User: The target is a bacterial polymerase beta nucleotidyltransferase domain-containing protein: MKKHINPQEKIEQITTYLKQFHPQKIILFGSRAKGYATKHSDIDIAIDLPLDFRSQRKLKEEIEKLSGLLSVDILFMHEIDDRMQQQILKEGKILYEKE

The starting binder is a nanobody: QVQLVESGGGPVEAGGSLRLSCAASGRTLDDYTVAWFRQAPGKEREFLSVLIWSIDHTSIADSVKGRFTMSRDPAKITVYLQMNGLKPEDTAVYYCAAKNKFNPLLSESESAYADWGQGTQVTVSS

In silico complex, binder last:
């Protein structure tokens, strides 16, 4: 029986939940993708999934339930500027990509 | 955990339409992902579509995109599969299935689903 939450295990759980939406990509970015992560670091995920604002809010609520005590930030690729999109694609780690 | 009953199948001419229903009983679907699968004679069970009930979000397999749509009626605790432009190749037993929305298995995998309906036959004649 597990006694604490492993961030990598949580990232995998979140990725599997998000795959149900059939996104084009799921990308880990931020300090955990670049190797600067500390125990307090957020899990930063970008998702290539066009979703209306109400559905985005509900999805974020569901991720919060799944993540428990870990802080998870979800960005939708279509809502960020081109420069940030390119940075995430260049520096992020692809967790899932639709073929 | 949830009891599912499909209905609405039957014979239909090519080019026609059918709407399948999958009624849930025993509990609400707030914690569930619901999917449609089909199995044609001699074929493996094929994933068609999925709905995440709590968010009312659907995805449709590429093979039937543009012809099939999935929806729900929360008052009846029912999901639907609207099938248009039916072809003889769509002849199959159609199943609905439910899994916990946080289940770590892929929604396209039949093994992720613990609760299945009995199936409803769709037969498309030319």
């Amino acid at each position: 029986m597990k006694k604490h939450i492993n961030p990598q295990e949580k990232i995998e759980q979140i990725t599997t939940y998000l795959k149900q939406f059939h996104p084009q990509k799921i990308i880990l970015f931020g300090s955990r993708a670049k190797g600067y992560a500390t125990k307090h670091s957020d899990i930063d995920i970008a998702i290539d999934l066009p979703l209306d604002f109400r559905s985005q809010r509900k999805l974020k609520e569901e991720i919060e339930k799944l993540s428990g005590l870990l802080s998870v930030d979800i960005l939708f690729m279509h809502e960020i500027d081109d420069r940030m999109q390119q940075q995430i694609l260049k520096e992020g780690k692809i967790l899932y990509e639709k073929e | 955990q949830v009891q599912l009953v499909e209905s609405g199948g039957g014979p239909v001419e090519a080019g026609g339409s059918l709407r399948l229903s999958c009624a849930a009983s025993g509990r609400t679907l707030d914690d569930y992902t619901v999917a449609w699968f089909r199995q044609a004679p001699g074929k493996e069970r094929e994933f068609l579509s999925v709905l995440i009930w709590s968010i009312d979000h659907t995805s449709i397999a590429d093979s039937v995109k543009g012809r099939f749509t999935m929806s729900r009626d929360p008052a009846k605790i029912t999901v639907y599969l609207q099938m248009n432009g039916l072809k003889p190749e769509d002849t199959a037993v159609y199943y609905c299935a439910a899994k916990n929305k946080f289940n770590p298995l892929l929604s396209e995998s039949e093994s992720a689903y613990a609760d299945w309906g009995q199936g409803t036959q769709v037969t498309v004649s030319s």

Where do they meet?

Expert: The site spans two helical stretches of the target, Thr16 to Phe21 and Ser55 to Leu66, plus loop residues His22, Leu49 and Leu51. The nanobody approaches mainly with CDR2 and CDR3, and its numbering is sequential. Every structure and binding effect described here is computed, not measured. Each trial is compared with the reference, the best design so far.

User: The first trial changes the binder's isoleucine 55 to leucine, serine 59 to asparagine and leucine 106 to valine. In CDR2, Ile55 lies against target Phe21, Ser55, Lys58, Leu59 and Glu62, and Ser59 hydrogen-bonds to target His22 and the Phe21 backbone. Leu106 in CDR3 grazes target Lys19. How does this look for binding?

Expert: Poor; predicted binding deteriorates sharply. Leu55 and Asn59 keep the same partners, while Val106 has no steady contact. Binder Lys101 gains contact with target Tyr17, and binder Ser107 a hydrogen bond to Gln20, so the contacts hardly explain the loss.

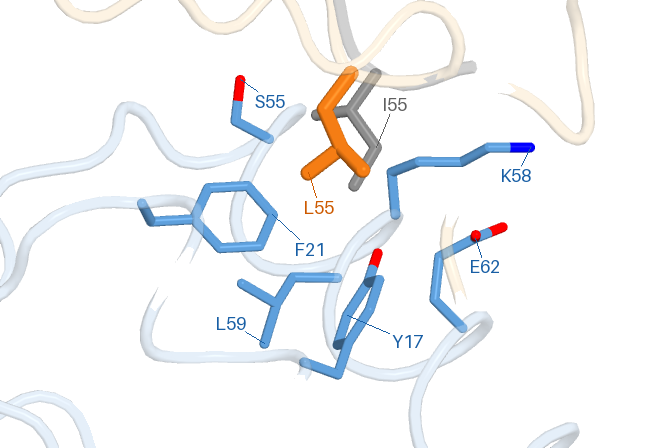
Isoleucine 55 to leucine, with the old side chain gray, the new one orange, and target residues including Phe21 and Leu59 blue. The close-ups each come from a single predicted structure, whose polar contacts are dashed; some don't hold up in repeat predictions, and the text doesn't count them.

User: Thr33 in CDR1 hydrogen-bonds to target Gln20, and Leu105 in CDR3 brushes target Thr16. Does changing threonine 33 to valine and leucine 105 to glycine improve binding?

Expert: No, it is predicted to bind far worse. Val33 lacks the hydroxyl for that bond and only skims Gln20, while Gly105 still brushes Thr16. The lost bond or a looser loop could be responsible.

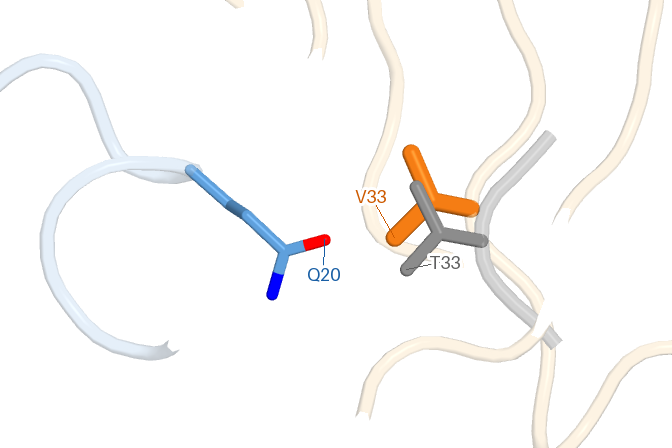
Threonine 33 to valine, beside target Gln20.

User: His57 in CDR2 rests on target Phe21. In CDR3, Lys99 hydrogen-bonds to target Gln20 and Leu106 grazes target Lys19. Weaker or stronger: histidine 57 to isoleucine, lysine 99 to serine and leucine 106 to tyrosine?

Expert: Much weaker in the prediction. The nanobody cannot be placed reliably, so its new contacts are unknown. Serine is probably too short to replace lysine's bond, but any of the three substitutions could contribute.

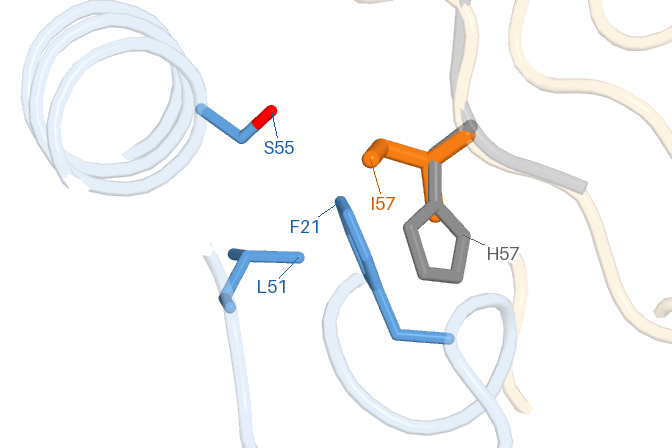
Histidine 57 to isoleucine, laid onto the earlier design's pose near target Phe21, Leu51 and Ser55.

User: Thr33 bonds to target Gln20, Ile55 sits in the target's Phe21 and Leu59 patch, and Ser109 in CDR3 has no steady partner. How do threonine 33 to valine, isoleucine 55 to phenylalanine and serine 109 to aspartate look?

Expert: Promising: predicted binding improves, and this becomes the reference. Phe55 keeps isoleucine's neighbours, Val33 skims Gln20, and Asp109 makes no lasting contact. Binder Leu106 settles against target Lys19, Ser54 loses a hydrogen bond to target Glu62, and Lys101 is no longer near target Lys65. The larger ring may fill the hydrophobic patch better, though its effect is not isolated.

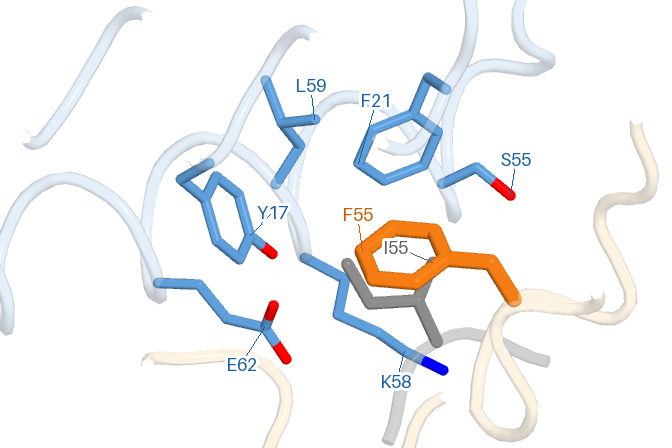
Isoleucine 55 to phenylalanine, among target Tyr17, Phe21, Lys58 and Leu59.

User: Phe55 now occupies that patch. Lys101 in CDR3 forms a salt bridge with target Glu62, and its backbone bonds to target Gln20. Do phenylalanine 55 to methionine and lysine 101 to histidine help binding?

Expert: No, computed binding falls steeply, with no dependable placement. Flexible methionine may fill the patch less well, and histidine, shorter and mostly neutral, would probably give up the salt bridge.

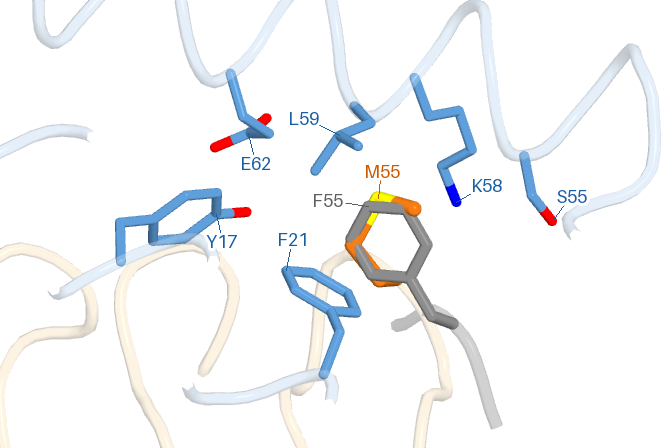
Phenylalanine 55 to methionine, with target Phe21, Leu59 and Glu62.

User: Ser54 in CDR2 has a backbone hydrogen bond to target Lys58, and Ser107 in CDR3 just reaches target Gln20. Weaker or stronger: serine 54 to arginine with serine 107 to tryptophan?

Expert: Far weaker, as modelled, and the binding geometry is uncertain. Both small residues become bulky, so crowding is plausible, but this pair cannot show at which position.

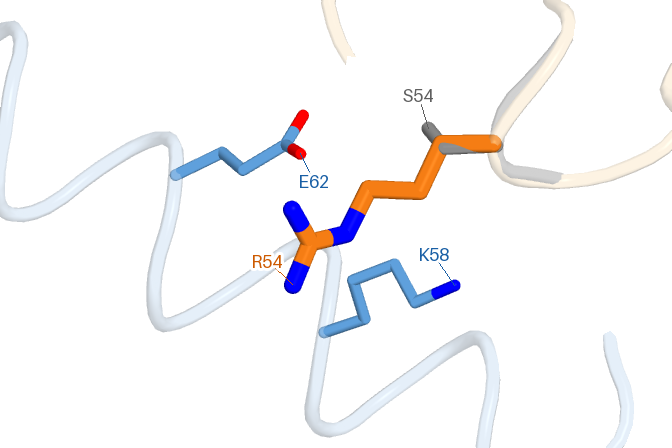
Serine 54 to arginine, overlaid on the earlier design's pose beside target Lys58 and Glu62.

User: Ile52 in CDR2 lies against target Gln20 and Phe21, and Phe55 also meets Phe21. How do isoleucine 52 to proline and phenylalanine 55 to isoleucine look?

Expert: Poor; expected binding drops greatly, and no trustworthy arrangement emerges. Proline removes a backbone hydrogen-bond donor and may distort CDR2, while returning to Ile55 gives up the aromatic ring.

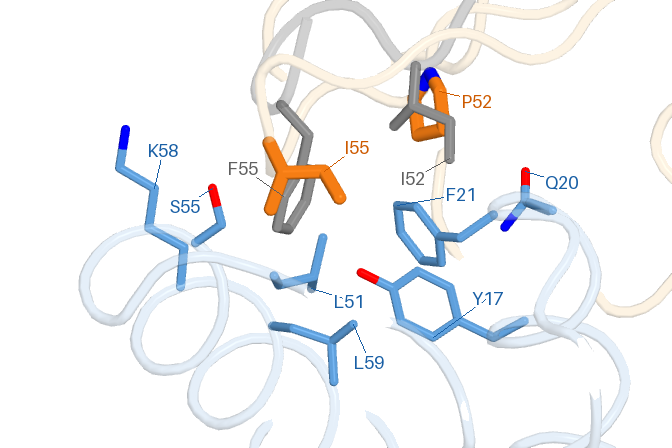
Phenylalanine 55 to isoleucine and isoleucine 52 to proline, near target Gln20, Phe21 and Leu59.

User: Besides Phe55 in its patch, the binder has Ser59 and CDR3's Glu108 hydrogen-bonding to target His22. Does it bind better with phenylalanine 55 to tryptophan, serine 59 to threonine and glutamate 108 to proline?

Expert: No, predicted binding is far worse, and the contacts are unresolved. Tryptophan may be too large, and proline cannot reproduce glutamate's hydrogen bond, though threonine's part is unknown.

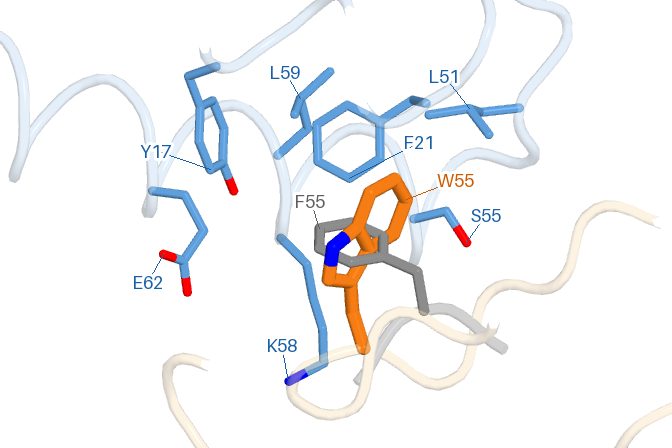
Phenylalanine 55 to tryptophan, with target Phe21, Leu51 and Leu59.

User: Weaker or stronger: serine 54 to threonine alone, where the backbone bonds to target Lys58?

Expert: Neither; predicted binding is about the same, so the reference stays. Thr54 keeps the bond, while binder Phe102 and Lys101 come close to target Lys65. A backbone bond need not depend on the side chain, which may explain the tolerance.

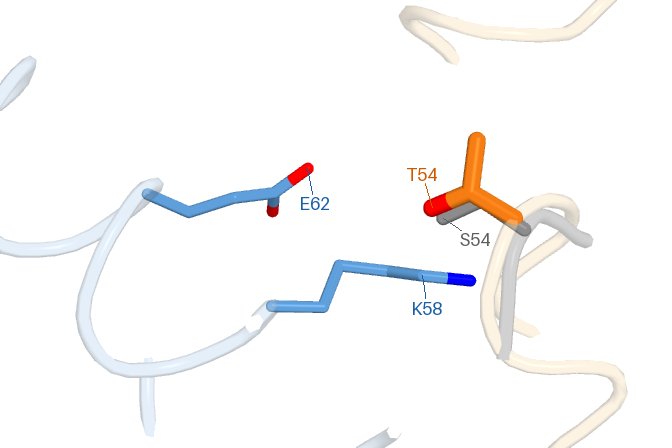
Serine 54 to threonine, beside target Lys58 and Glu62.

User: How does serine 54 to threonine look together with glutamate 108 to aspartate? The old residues bond to target Lys58 and His22, respectively.

Expert: Poor; modelled binding deteriorates. Asp108 loses hold of His22, and Thr54 only grazes target Lys58 and Glu62. Since threonine alone is neutral, the likely cause is aspartate, which keeps the charge but is one carbon shorter.

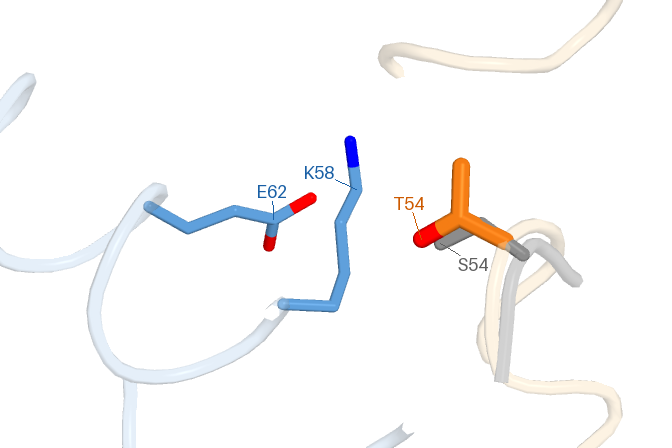
Serine 54 to threonine, with target Lys58 and Glu62.

User: Does serine 54 to arginine alone, at that same backbone contact with target Lys58, make binding better?

Expert: Yes, predicted binding goes up, making this the reference. Arg54 keeps the backbone bond and adds salt bridges to target Glu61 and Glu62. These apparently outweigh repulsion from nearby target Lys65. The earlier loss with arginine therefore points to Trp107, alone or in combination.

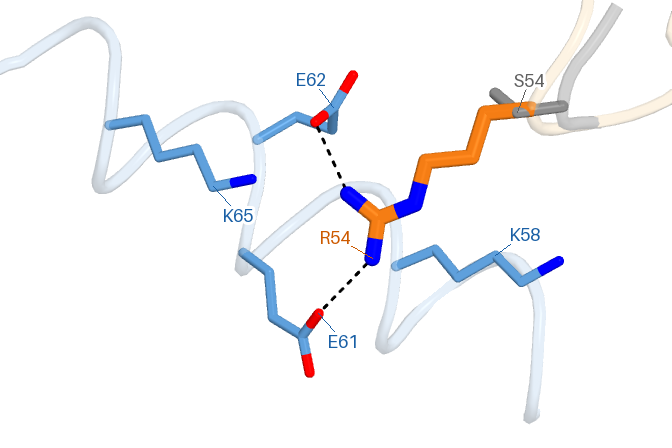
Serine 54 to arginine, among target Lys58, Glu61, Glu62 and Lys65.

User: Asn103 in CDR3 makes glancing contact with target Thr16. Weaker or stronger: asparagine 103 to serine?

Expert: Neither, by prediction, and it is not carried forward. Ser103 meets Thr16 just as lightly, so there is probably little to gain or lose.

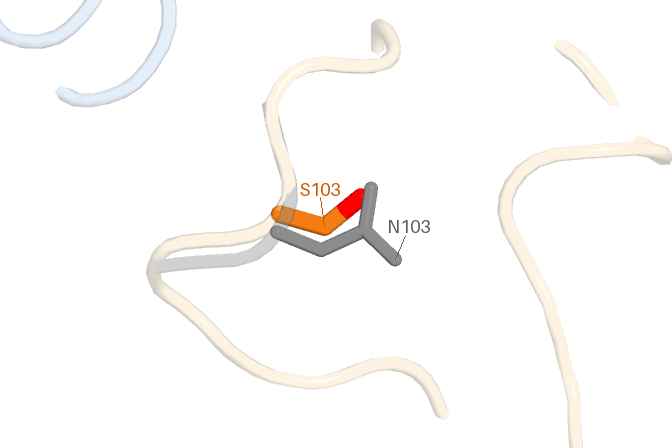
Asparagine 103 to serine, with no target residue close enough to draw.

User: Asn103 and Leu105 both brush target Thr16. How does asparagine 103 to serine look alongside leucine 105 to glycine?

Expert: Promising: computed binding improves, and both enter the reference. Ser103 has no steady contact, and Gly105 still brushes Thr16. Binder Glu108 now also rests against target His22, while Leu106 eases off target Lys19. Serine alone is neutral, so glycine may let CDR3 resettle. Yet Gly105 with Val33 fares far worse in the starting design, so any benefit seems to depend on context.

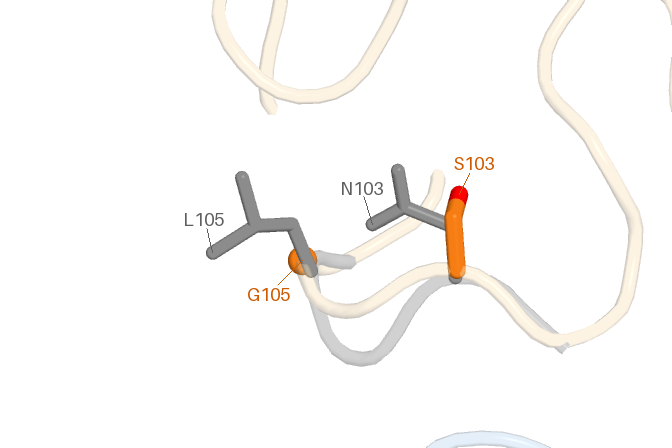
Leucine 105 to glycine and asparagine 103 to serine, with no target residue close enough to draw.

User: Ile52 and Phe55 both contact target Phe21, and Ser107 skims target Gln20 and His22. Do isoleucine 52 to asparagine, phenylalanine 55 to tyrosine and serine 107 to glutamine improve binding?

Expert: No, binding is expected to be much worse, with no reliable pose. Burying polar groups around Phe21 may be costly, and position 107 may lack room for glutamine.

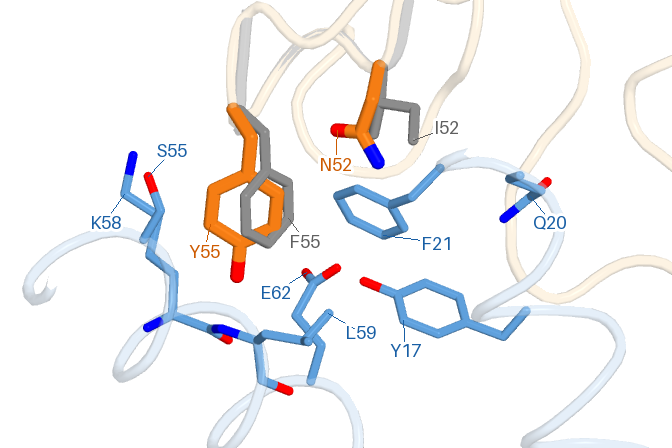
Phenylalanine 55 to tyrosine and isoleucine 52 to asparagine, laid onto the earlier design's pose near target Gln20, Phe21 and Leu59.

User: Val33 skims target Gln20, and Phe55 lies against target Phe21 and Leu59. Weaker or stronger: valine 33 to alanine with phenylalanine 55 to isoleucine?

Expert: Much weaker in the prediction, and the placement is unclear. Both side chains shrink, perhaps leaving gaps. This fits a preference for Phe55, although alanine could also matter.

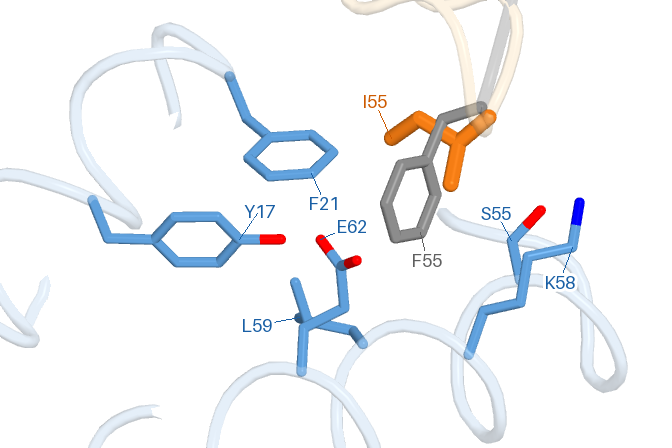
Phenylalanine 55 to isoleucine, overlaid on the earlier design's pose with target Phe21, Lys58 and Leu59.

User: Ile52 contacts target Gln20 and shares target Phe21 with His57. How do isoleucine 52 to tyrosine and histidine 57 to valine look?

Expert: Poor; predicted binding deteriorates badly, leaving no credible geometry to inspect. Tyrosine may crowd the interface, while valine may cover Phe21 less well than histidine's ring.

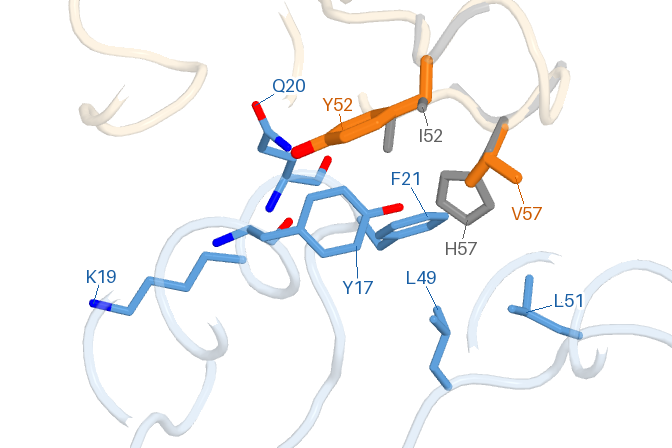
Histidine 57 to valine and isoleucine 52 to tyrosine, laid onto the earlier design's pose near target Gln20, Phe21 and Leu51.

User: Ser59 lies against target His22 and hydrogen-bonds to it. Does serine 59 to proline help binding?

Expert: No, it is modelled to bind worse. Pro59 touches target Phe21 and His22, and the binder's framework Phe47 also meets His22, but the hydrogen bond is gone. The added packing apparently does not compensate.

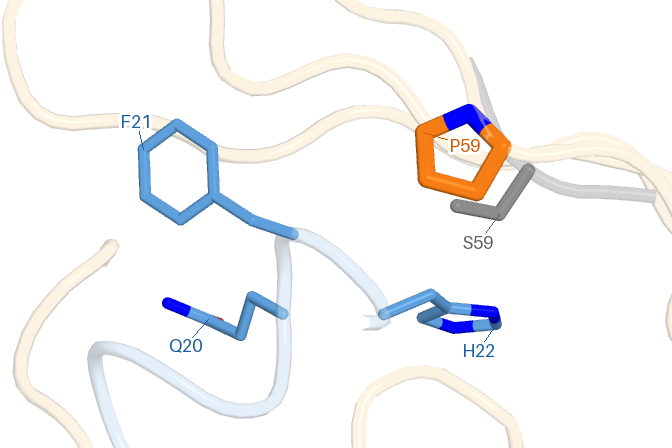
Serine 59 to proline, beside target Gln20, Phe21 and His22.

User: Which design is best overall?

Expert: The one carrying Val33, Arg54, Phe55, Ser103, Gly105 and Asp109. It is predicted to bind far better than the start, with a confidently modelled interface: QVQLVESGGGPVEAGGSLRLSCAASGRTLDDYVVAWFRQAPGKEREFLSVLIWRFDHTSIADSVKGRFTMSRDPAKITVYLQMNGLKPEDTAVYYCAAKNKFSPGLSEDESAYADWGQGTQVTVSS

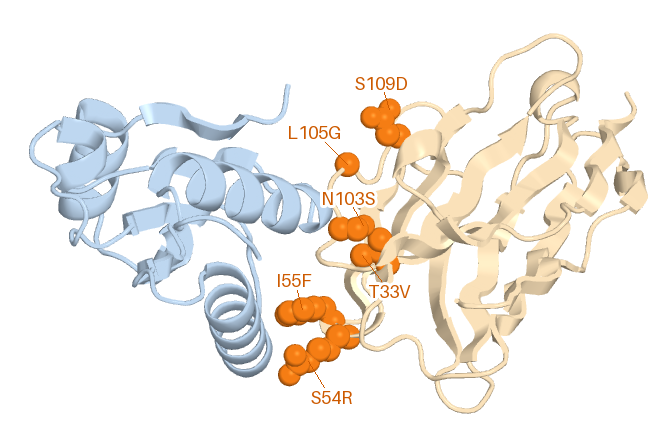
The whole final complex, target pale blue and binder pale orange, with side chains that differ from the start as orange spheres.

User: What does this target want from a binder?

Expert: The predictions favor hydrophobic and ring-shaped side chains around target Phe21, supplied by binder Ile52, Phe55 and His57. Binder Phe102, never varied, covers target Tyr17 and Leu66. They also favor long positive side chains facing the target's acidic residues: Arg54 reaches Glu61 and Glu62, and Lys101 pairs with Glu62. Hydrogen bonds complete the interface, from Lys99 and the Lys101 backbone to target Gln20, and from Ser59 and Glu108 to target His22.

The clearest things to avoid are proline at binder position 59 and a shorter acid at 108. Replacing Ile52, Phe55 or His57, or enlarging Ser107, also accompanies large predicted losses, though only in combined substitutions.